# Shaping a minibinder against HslJ

A methionine in a strand of the heat shock protein HslJ from Chitinophaga marked the middle of the target site. A proline and two alanines flanked it, and a phenylalanine from a helix lay nearby.

Target sequence: MKKILSAAAFILMVGCASSQKSNGSAEKDLYRSWRVTGFDTTGANHAPTITFDQAQNRVSGNGSCNRYSGGFTLTAPDKIAFSPMAATKMACPGLNVEGKYFELLNKANKWSIKDGVLTLSQDGNALLTFVAE

Starting minibinder, 64 residues: ERVLSMEKKPGGYYNFYFDSGIYFMPNDKQFKKIVEEFRREHPEKRSLEEFFEFIAEVYRRYMQ

This is the structural model for those sequences.
């Protein structure tokens, strides 16, 4: 009896099951630095960034002009809640970009990662997209 | 640190400006909860200065 057919079928079944265990997002991939994409940063020196620190449950980054930080919590499978943010107050060419970034960040309540793109959303509406930095 | 001013921003959050040169930025839901806590914990306090002192205490709770 050939054992090869059973092993091949088992491998395929495991692969399919693995692809459906999560909502396509692995929490371990969140814990890194990200840069905003898909959002007009014309006139800004830098696109906004966010870094997730797992050890301290904190985020930090640059909104384009100013450093910011805050806390976050994750609730399975895809919920995120940010604590109130704090930021420095410097003027720079990117201040309008920064203001829009903070507006959208403050609304986010869900996260997902697909194909290396982090999406923060509210009630099914994508607010911000990021690529790994 | 002490709050010098506040501004409601478009998109549902507030800026509380501190004498240290930072903004503390609760969203509308967080702000509502902060106001509810202030009223519950300090029912005799009624001034803006007293509220700003409470905001500074909340900020320290989240940032320190």
């Amino acid at each position: 009896m050939k054992k090869i057919l059973s092993a091949a079928a088992f491998i395929l079944m495991v692969g399919c099951a693995s692809s459906q265990k999560s909502n396509g997002s692995a929490e371990k991939d969140l814990y890194r630095s990200w840069r905003v994409t898909g959002f007009d940063t014309t006139g800004a020196n830098h696109a906004p960034t966010i870094t997730f620190d797992q050890a301290q449950n904190r985020v930090s980054g640059n909104g384009s002009c100013n450093r910011y930080s805050g806390g976050f919590t994750l609730t399975a499978p895809d919920k995120i809640a940010f604590s109130p943010m704090a930021a420095t107050k410097m003027a720079c060419p990117g201040l309008n970009v920064e203001g829009k970034y903070f507006e959208l960040l403050n609304k986010a309540n869900k996260w997902s990662i697909k194909d290396g793109v982090l999406t923060l959303s509210q009630d099914g509406n994508a607010l911000l997209t990021f690529v790994a930095e | 640190e002490r709050v010098l001013s506040m501004e409601k921003k478009p998109g549902g959050y507030y800026n509380f400006y501190f004498d240290s040169g930072i903004y503390f930025m609760p969203n509308d839901k967080q702000f509502k909860k902060i106001v509810e806590e202030f009223r519950r914990e300090h029912p005799e306090k009624r001034s803006l200065e007293e509220f700003f002192e409470f905001i500074a205490e909340v900020y320290r709770r989240y940032m320190q």

All structures and outcomes here were computed, so better and worse refer to predictions and never to measured affinities.

In the starting model, the binder's third strand paired with that target strand: binder Y23 and M25 made backbone hydrogen bonds with target A87 and M85, respectively. The binder's second strand and both its helices added contacts around this pairing. Each variant was made from the best design so far, called the parent, and compared with it. Replacements always refer to binder positions.

## 1. D19S/Y23F/E50D

The short version for D19S/Y23F/E50D was a prediction of worse binding. Besides pairing with target A87, binder Y23 had rested against target K89 and hydrogen-bonded to it. F23, lacking the hydroxyl, lay instead on target P84, M85 and A86. The binder had shifted: its I22 now paired with target A87, and its M25 lost the backbone bond to target M85. Loop residue S19 only grazed target K89, and position 50 in the second helix had no steady contact before or after. The slipped strand plausibly explained the loss, though no single replacement could be blamed.

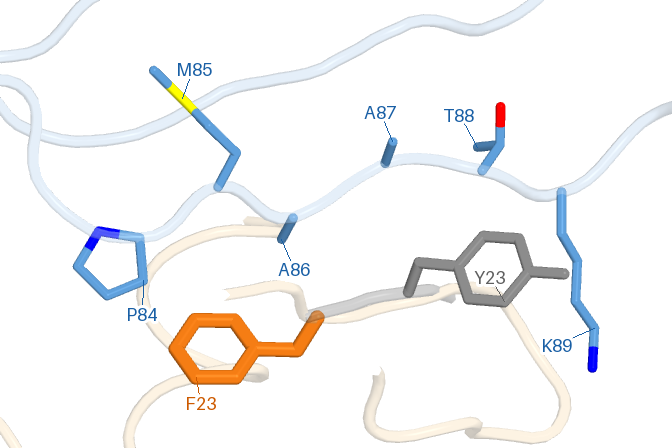
Y23F beside target P84 through K89, with the old side chain gray, the new one orange and target residues blue. These views use one predicted model apiece and draw its polar contacts as dashes; only those that persist from model to model count as bonds in the text.

## 2. Q30V

In this binder, Q30V sharply reduced predicted binding. Q30, in the binder's first helix, had hydrogen-bonded to the backbone of target F82 while leaning on target P84. Valine still touched the proline, but its short, nonpolar side chain could not supply the bond. Binder N27 also lost its bond to the backbone of target N106, suggesting that the glutamine steadied this whole end of the interface.

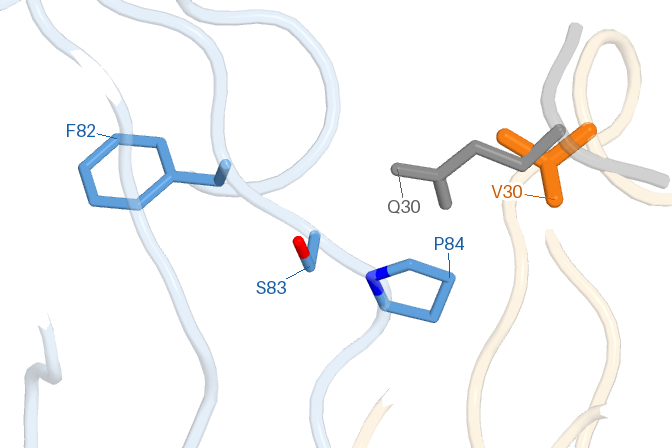
Q30V with target F82, S83 and P84.

## 3. Y23F/E50D/I55M

Were the binder to take on Y23F/E50D/I55M, the expected result would be a large loss of binding. F23 again left target A87 and K89 for P84, M85 and A86, and the strand pairing slipped as in variant 1. New bonds from the backbone of binder F18 and D19 to target K89 evidently did not compensate. Positions 50 and 55, in the second helix, had no lasting target contact in either form, so the contacts left the larger loss unexplained.

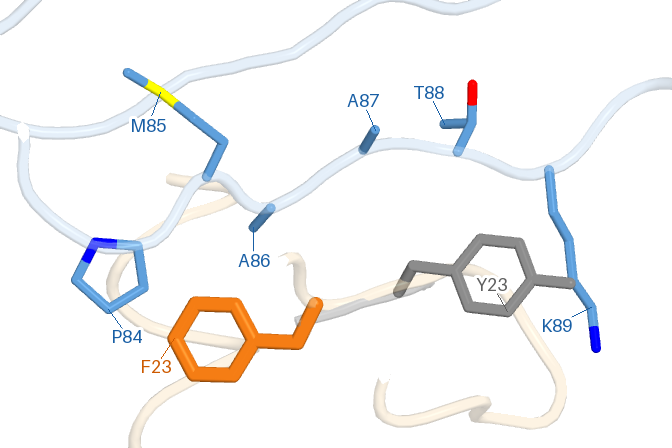
Y23F alongside the target stretch from P84 to K89.

## 4. Y13F/I22L/Q30L

The binder with Y13F/I22L/Q30L was predicted to bind far less avidly than the parent. Binder Y13, in the second strand, had lain against target E103, and binder I22 against target A87. Leucine at 30 removed the amide that bonded to target F82. The variant could not be placed reliably, so its contacts were unknown. Losing the amide was a reasonable suspect after Q30V, but the other replacements may have contributed.

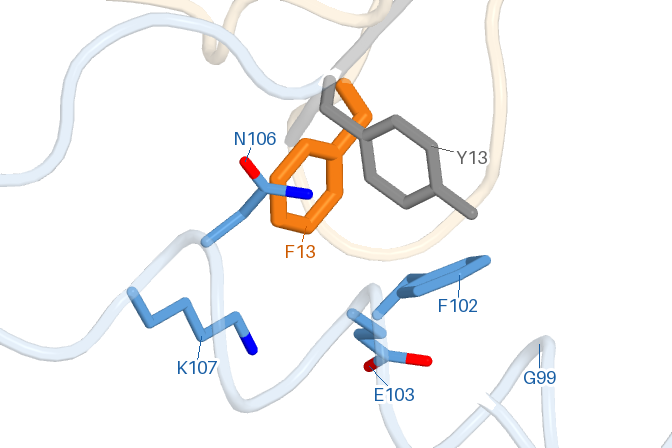
Y13F laid onto the parent's pose, near target F102, E103 and N106.

## 5. R39K

For R39K, the short version was no real change in predicted binding. One positive side chain replaced another in the binder's first helix, and neither engaged the target steadily. The replacement was not kept.

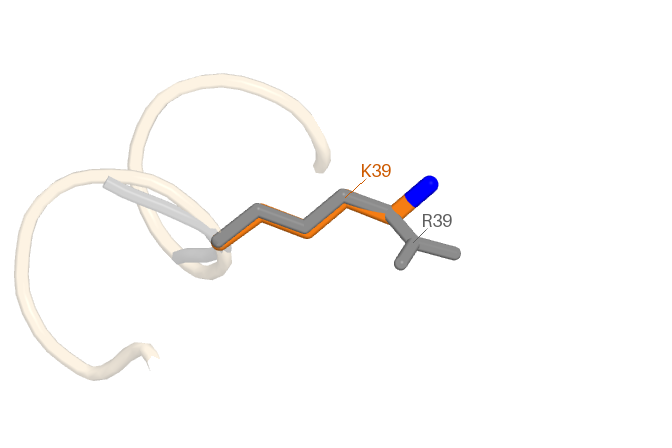
R39K, with no target residue close enough to be drawn.

## 6. G11Y

In this binder, G11Y reduced modelled binding. The loop glycine had only brushed target E103 and K107, whereas tyrosine settled against target G99 and E103. The added contact did not explain the loss. Glycine permits backbone shapes that other residues resist, and the loop may have needed that freedom.

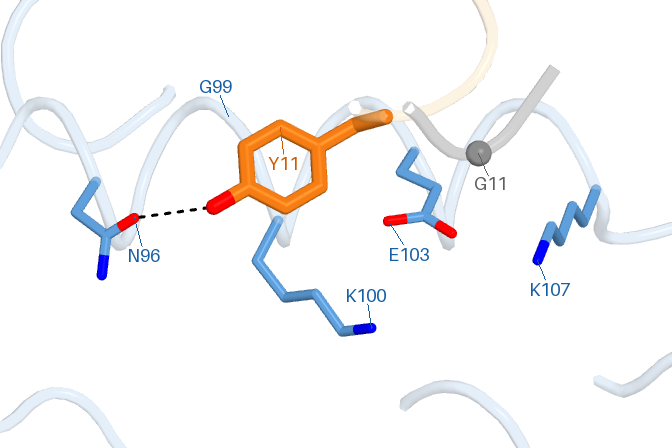
G11Y near target G99, K100, E103 and K107.

## 7. Y13E/G21T/Q30N

Taking on Y13E/G21T/Q30N brought a large predicted loss of binding. No dependable pose emerged, leaving only the old contacts to reason from. Glutamate put a negative charge where binder Y13 had met target E103, and threonine added bulk where binder G21, in the third strand, had skimmed target A87, T88 and K89. Asparagine kept an amide at 30 but may have been too short to reach target F82. Any of these could have mattered.

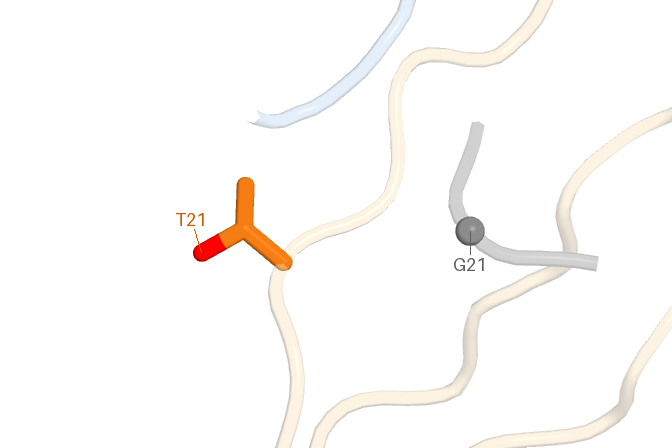
G21T laid onto the parent's pose, with no target residue near enough to be drawn.

## 8. M63A

The binder with M63A was expected to bind less avidly than the parent. M63 had extended from the binder's second helix onto target M85 and A86, while alanine made no steady contact. This lone replacement suggested that the position needed enough nonpolar reach to cover that patch.

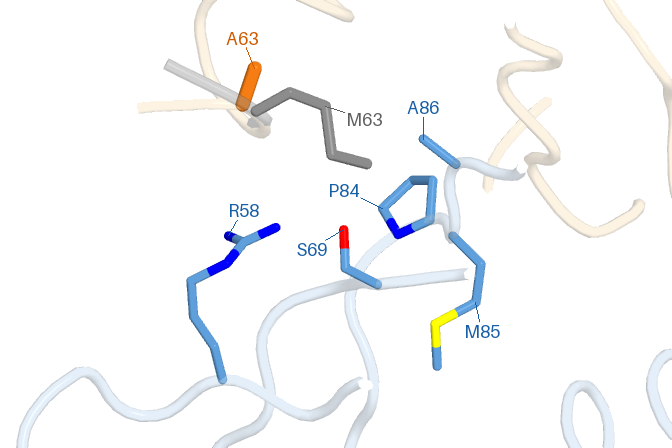
M63A with target R58, S69, P84, M85 and A86.

## 9. F18L/D19S/Y23F

In short, F18L/D19S/Y23F gave worse predicted binding. Binder positions 18, in the second strand, and 19, in the following loop, had lacked steady contacts and now bonded to target K89 through their backbones. F23 once more moved from target A87 and K89 onto P84, M85 and A86, and binder I22 and F24 took over the strand pairing. All three shifted variants so far shared Y23F, hinting that the tyrosine helped hold this parent's strand in register, although the replacement was not tested alone.

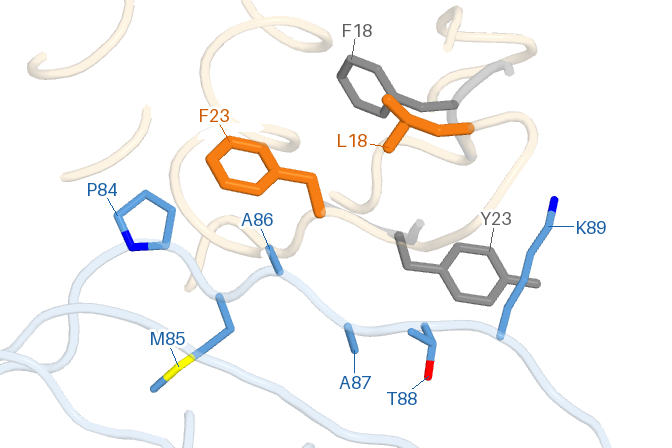
Y23F and F18L with target P84 through K89.

## 10. G11Q/Y17K/F24R

In this binder, G11Q/Y17K/F24R greatly reduced computed binding. Two of the binder's strand aromatics were lost: Y17 had lain on target K89, and F24 on target P84. The loop also gave up the glycine near target E103 and K107. The model found no trustworthy placement. Lost ring packing, repulsion between lysines and a stiffer loop were all possible causes.

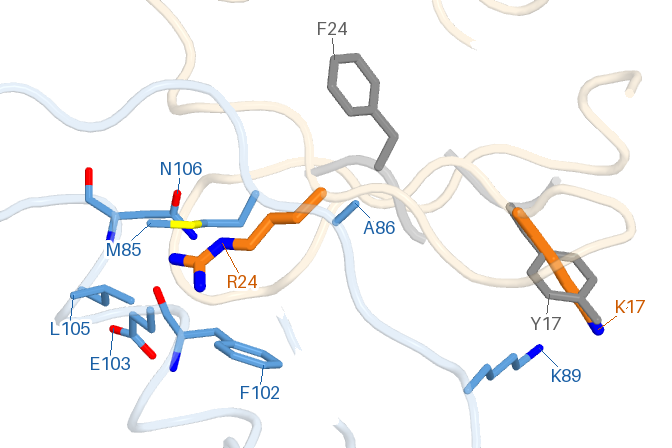
F24R and Y17K laid onto the parent's pose, with target residues including M85, A86, K89 and F102.

## 11. P10A

Were the binder to take on P10A, predicted binding would stay about the same. Neither residue held a target contact from this loop position, and the proline's rigidity appeared dispensable. The starting design remained the parent.

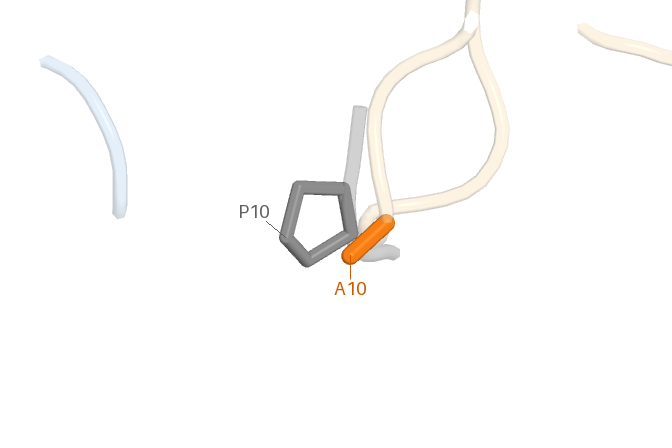
P10A, with no target residue within drawing range.

## 12. M63F

The binder with M63F was predicted to bind more avidly than the parent. Phenylalanine kept the methionine's contacts with target M85 and A86 and also reached target R58, S69 and G70. The broad ring probably helped by covering more surface, even though binder Y23 lost its hydrogen bond to target K89. M63F was carried forward.

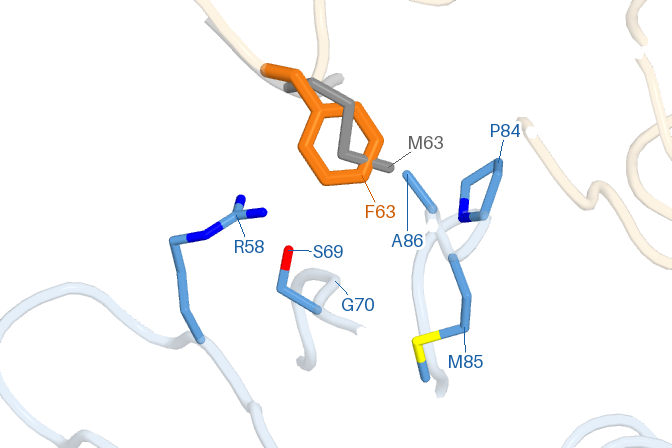
M63F among target R58, S69, G70, M85 and A86.

## 13. Y13V/Y23F/P26V

The short version for Y13V/Y23F/P26V was better predicted binding. This time F23 kept the backbone bond with target A87, and its packing spread from target K89 to include A87, T88 and F102. Binder Y13 had touched target F102, E103 and N106 in this parent, while the smaller V13 touched only N106. V26, in the third strand, rested on target P84 as the proline had. Binder M25 lost contact with target A87, and binder Y62 its backbone bond to target R58.

Phenylalanine at 23 therefore did not always displace the strand. The valines or F63 may have let it fit, but credit belonged to the combination, which became the new parent.

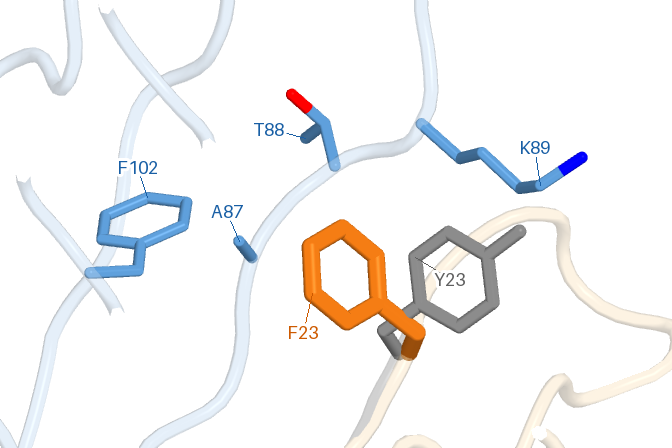
Y23F with target A87, T88, K89 and F102.

## 14. V26K

In this binder, V26K cut predicted binding severely. Valine had sat on target P84, but lysine lay against target N106 in a shifted pose. Binder I22 paired with target A87, binder G21 lost its backbone pairing with target K89, and binder V13 and Y17 lost their packing. Proline and valine had both been accommodated at 26, suggesting a preference for a compact, nonpolar residue.

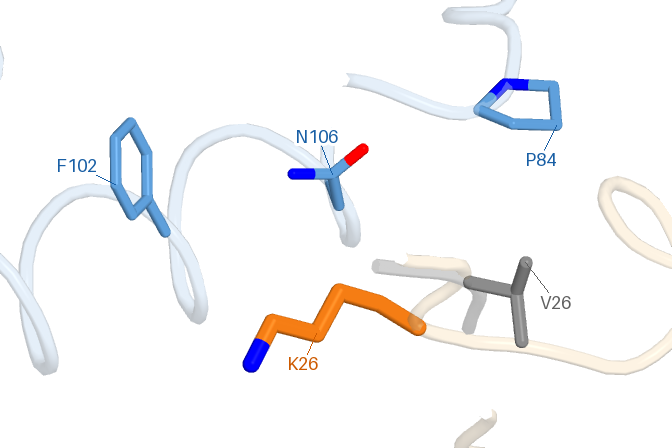
V26K with target P84, F102 and N106.

## 15. V13N/N27D/F63W

Adopting V13N/N27D/F63W led to a large loss of modelled binding. Binder N13 traded packing on target N106 for a hydrogen bond, and W63 did likewise with target S69 while still covering G70, M85 and A86. Binder Y62 regained its bond to target R58. However, D27 in the binder's third strand lost the asparagine's bond to the backbone of target N106. Aspartate's side chain cannot donate to a backbone carbonyl, which offered one explanation, though it was not isolated. New hydrogen bonds were evidently no guarantee of improvement.

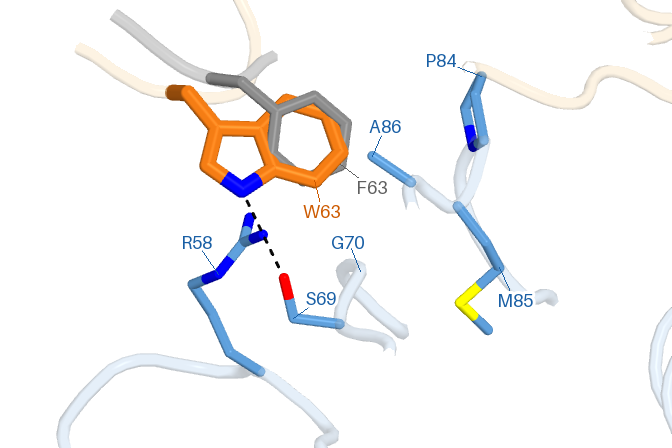
F63W near target R58, S69, G70, M85 and A86.

## 16. F23W/M25V/Q30D

The binder with F23W/M25V/Q30D was expected to bind far less avidly than the parent. Tryptophan enlarged the ring that had fitted against target A87, T88, K89 and F102. Valine shortened the side chain that had covered target M85 and F102, and aspartate removed the amide that bonded to target F82. With the resulting pose uncertain, these effects could not be separated.

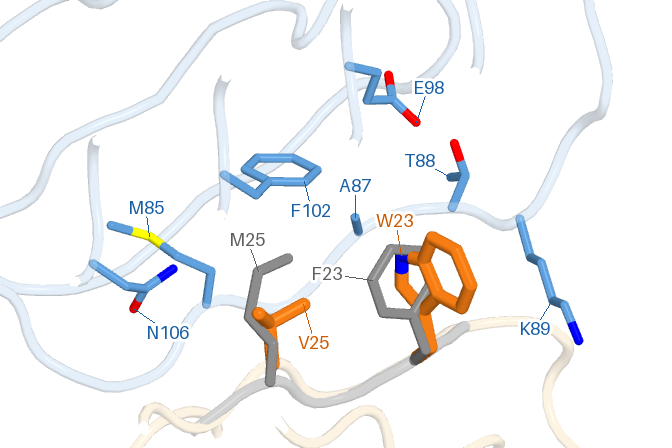
F23W and M25V laid onto the parent's pose, near target M85, A87, K89 and F102.

## 17. F63M

For F63M, the short version was essentially unchanged predicted binding. Methionine kept target M85 and A86 but gave up S69 and G70, while binder Y62 recovered its backbone bond to target R58. That recovery may have offset the smaller footprint, and phenylalanine's earlier advantage seemed to depend on the surrounding sequence. The parent kept F63.

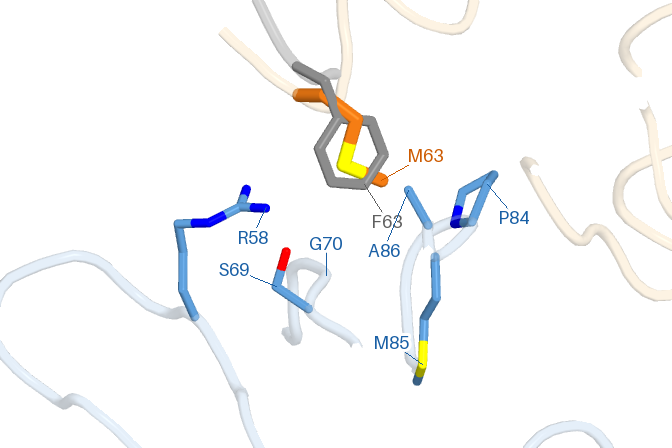
F63M with target R58, S69, G70, M85 and A86.

## The final design and what the target favored

The best design was variant 13, carrying Y13V/Y23F/P26V/M63F. It had a confidently modelled interface and was predicted to bind far better than the start.

Final sequence: ERVLSMEKKPGGVYNFYFDSGIFFMVNDKQFKKIVEEFRREHPEKRSLEEFFEFIAEVYRRYFQ

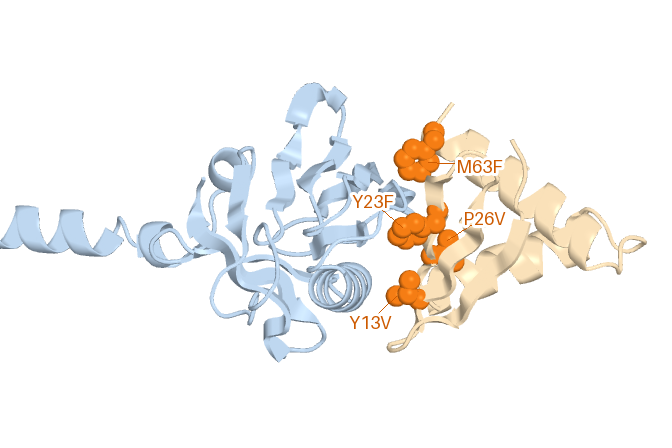
The whole final complex, with the target pale blue, the binder pale orange and side chains that differ from the start as orange spheres.

The predictions favored a strand held in register, with binder G21, F23 and M25 pairing with the backbone of target K89, A87 and M85. Phenylalanine at 23 and methionine at 25 also reached target F102, though F23 succeeded only alongside V13, V26 and F63. Binder F24, Y62 and a compact nonpolar residue at 26 gathered around target P84, while binder Y17 and I22 covered target K89 and A87. At 63, a sizeable hydrophobic side chain, phenylalanine or methionine, suited target M85 and A86. The amides of binder Q30 and N27 anchored to the target backbone at F82 and N106, with the stronger evidence for Q30.

The predictions disfavored valine at 30, lysine at 26, alanine at 63 and tyrosine at 11, along with every combination that removed Q30 or slid the strand out of register, whatever new contacts appeared.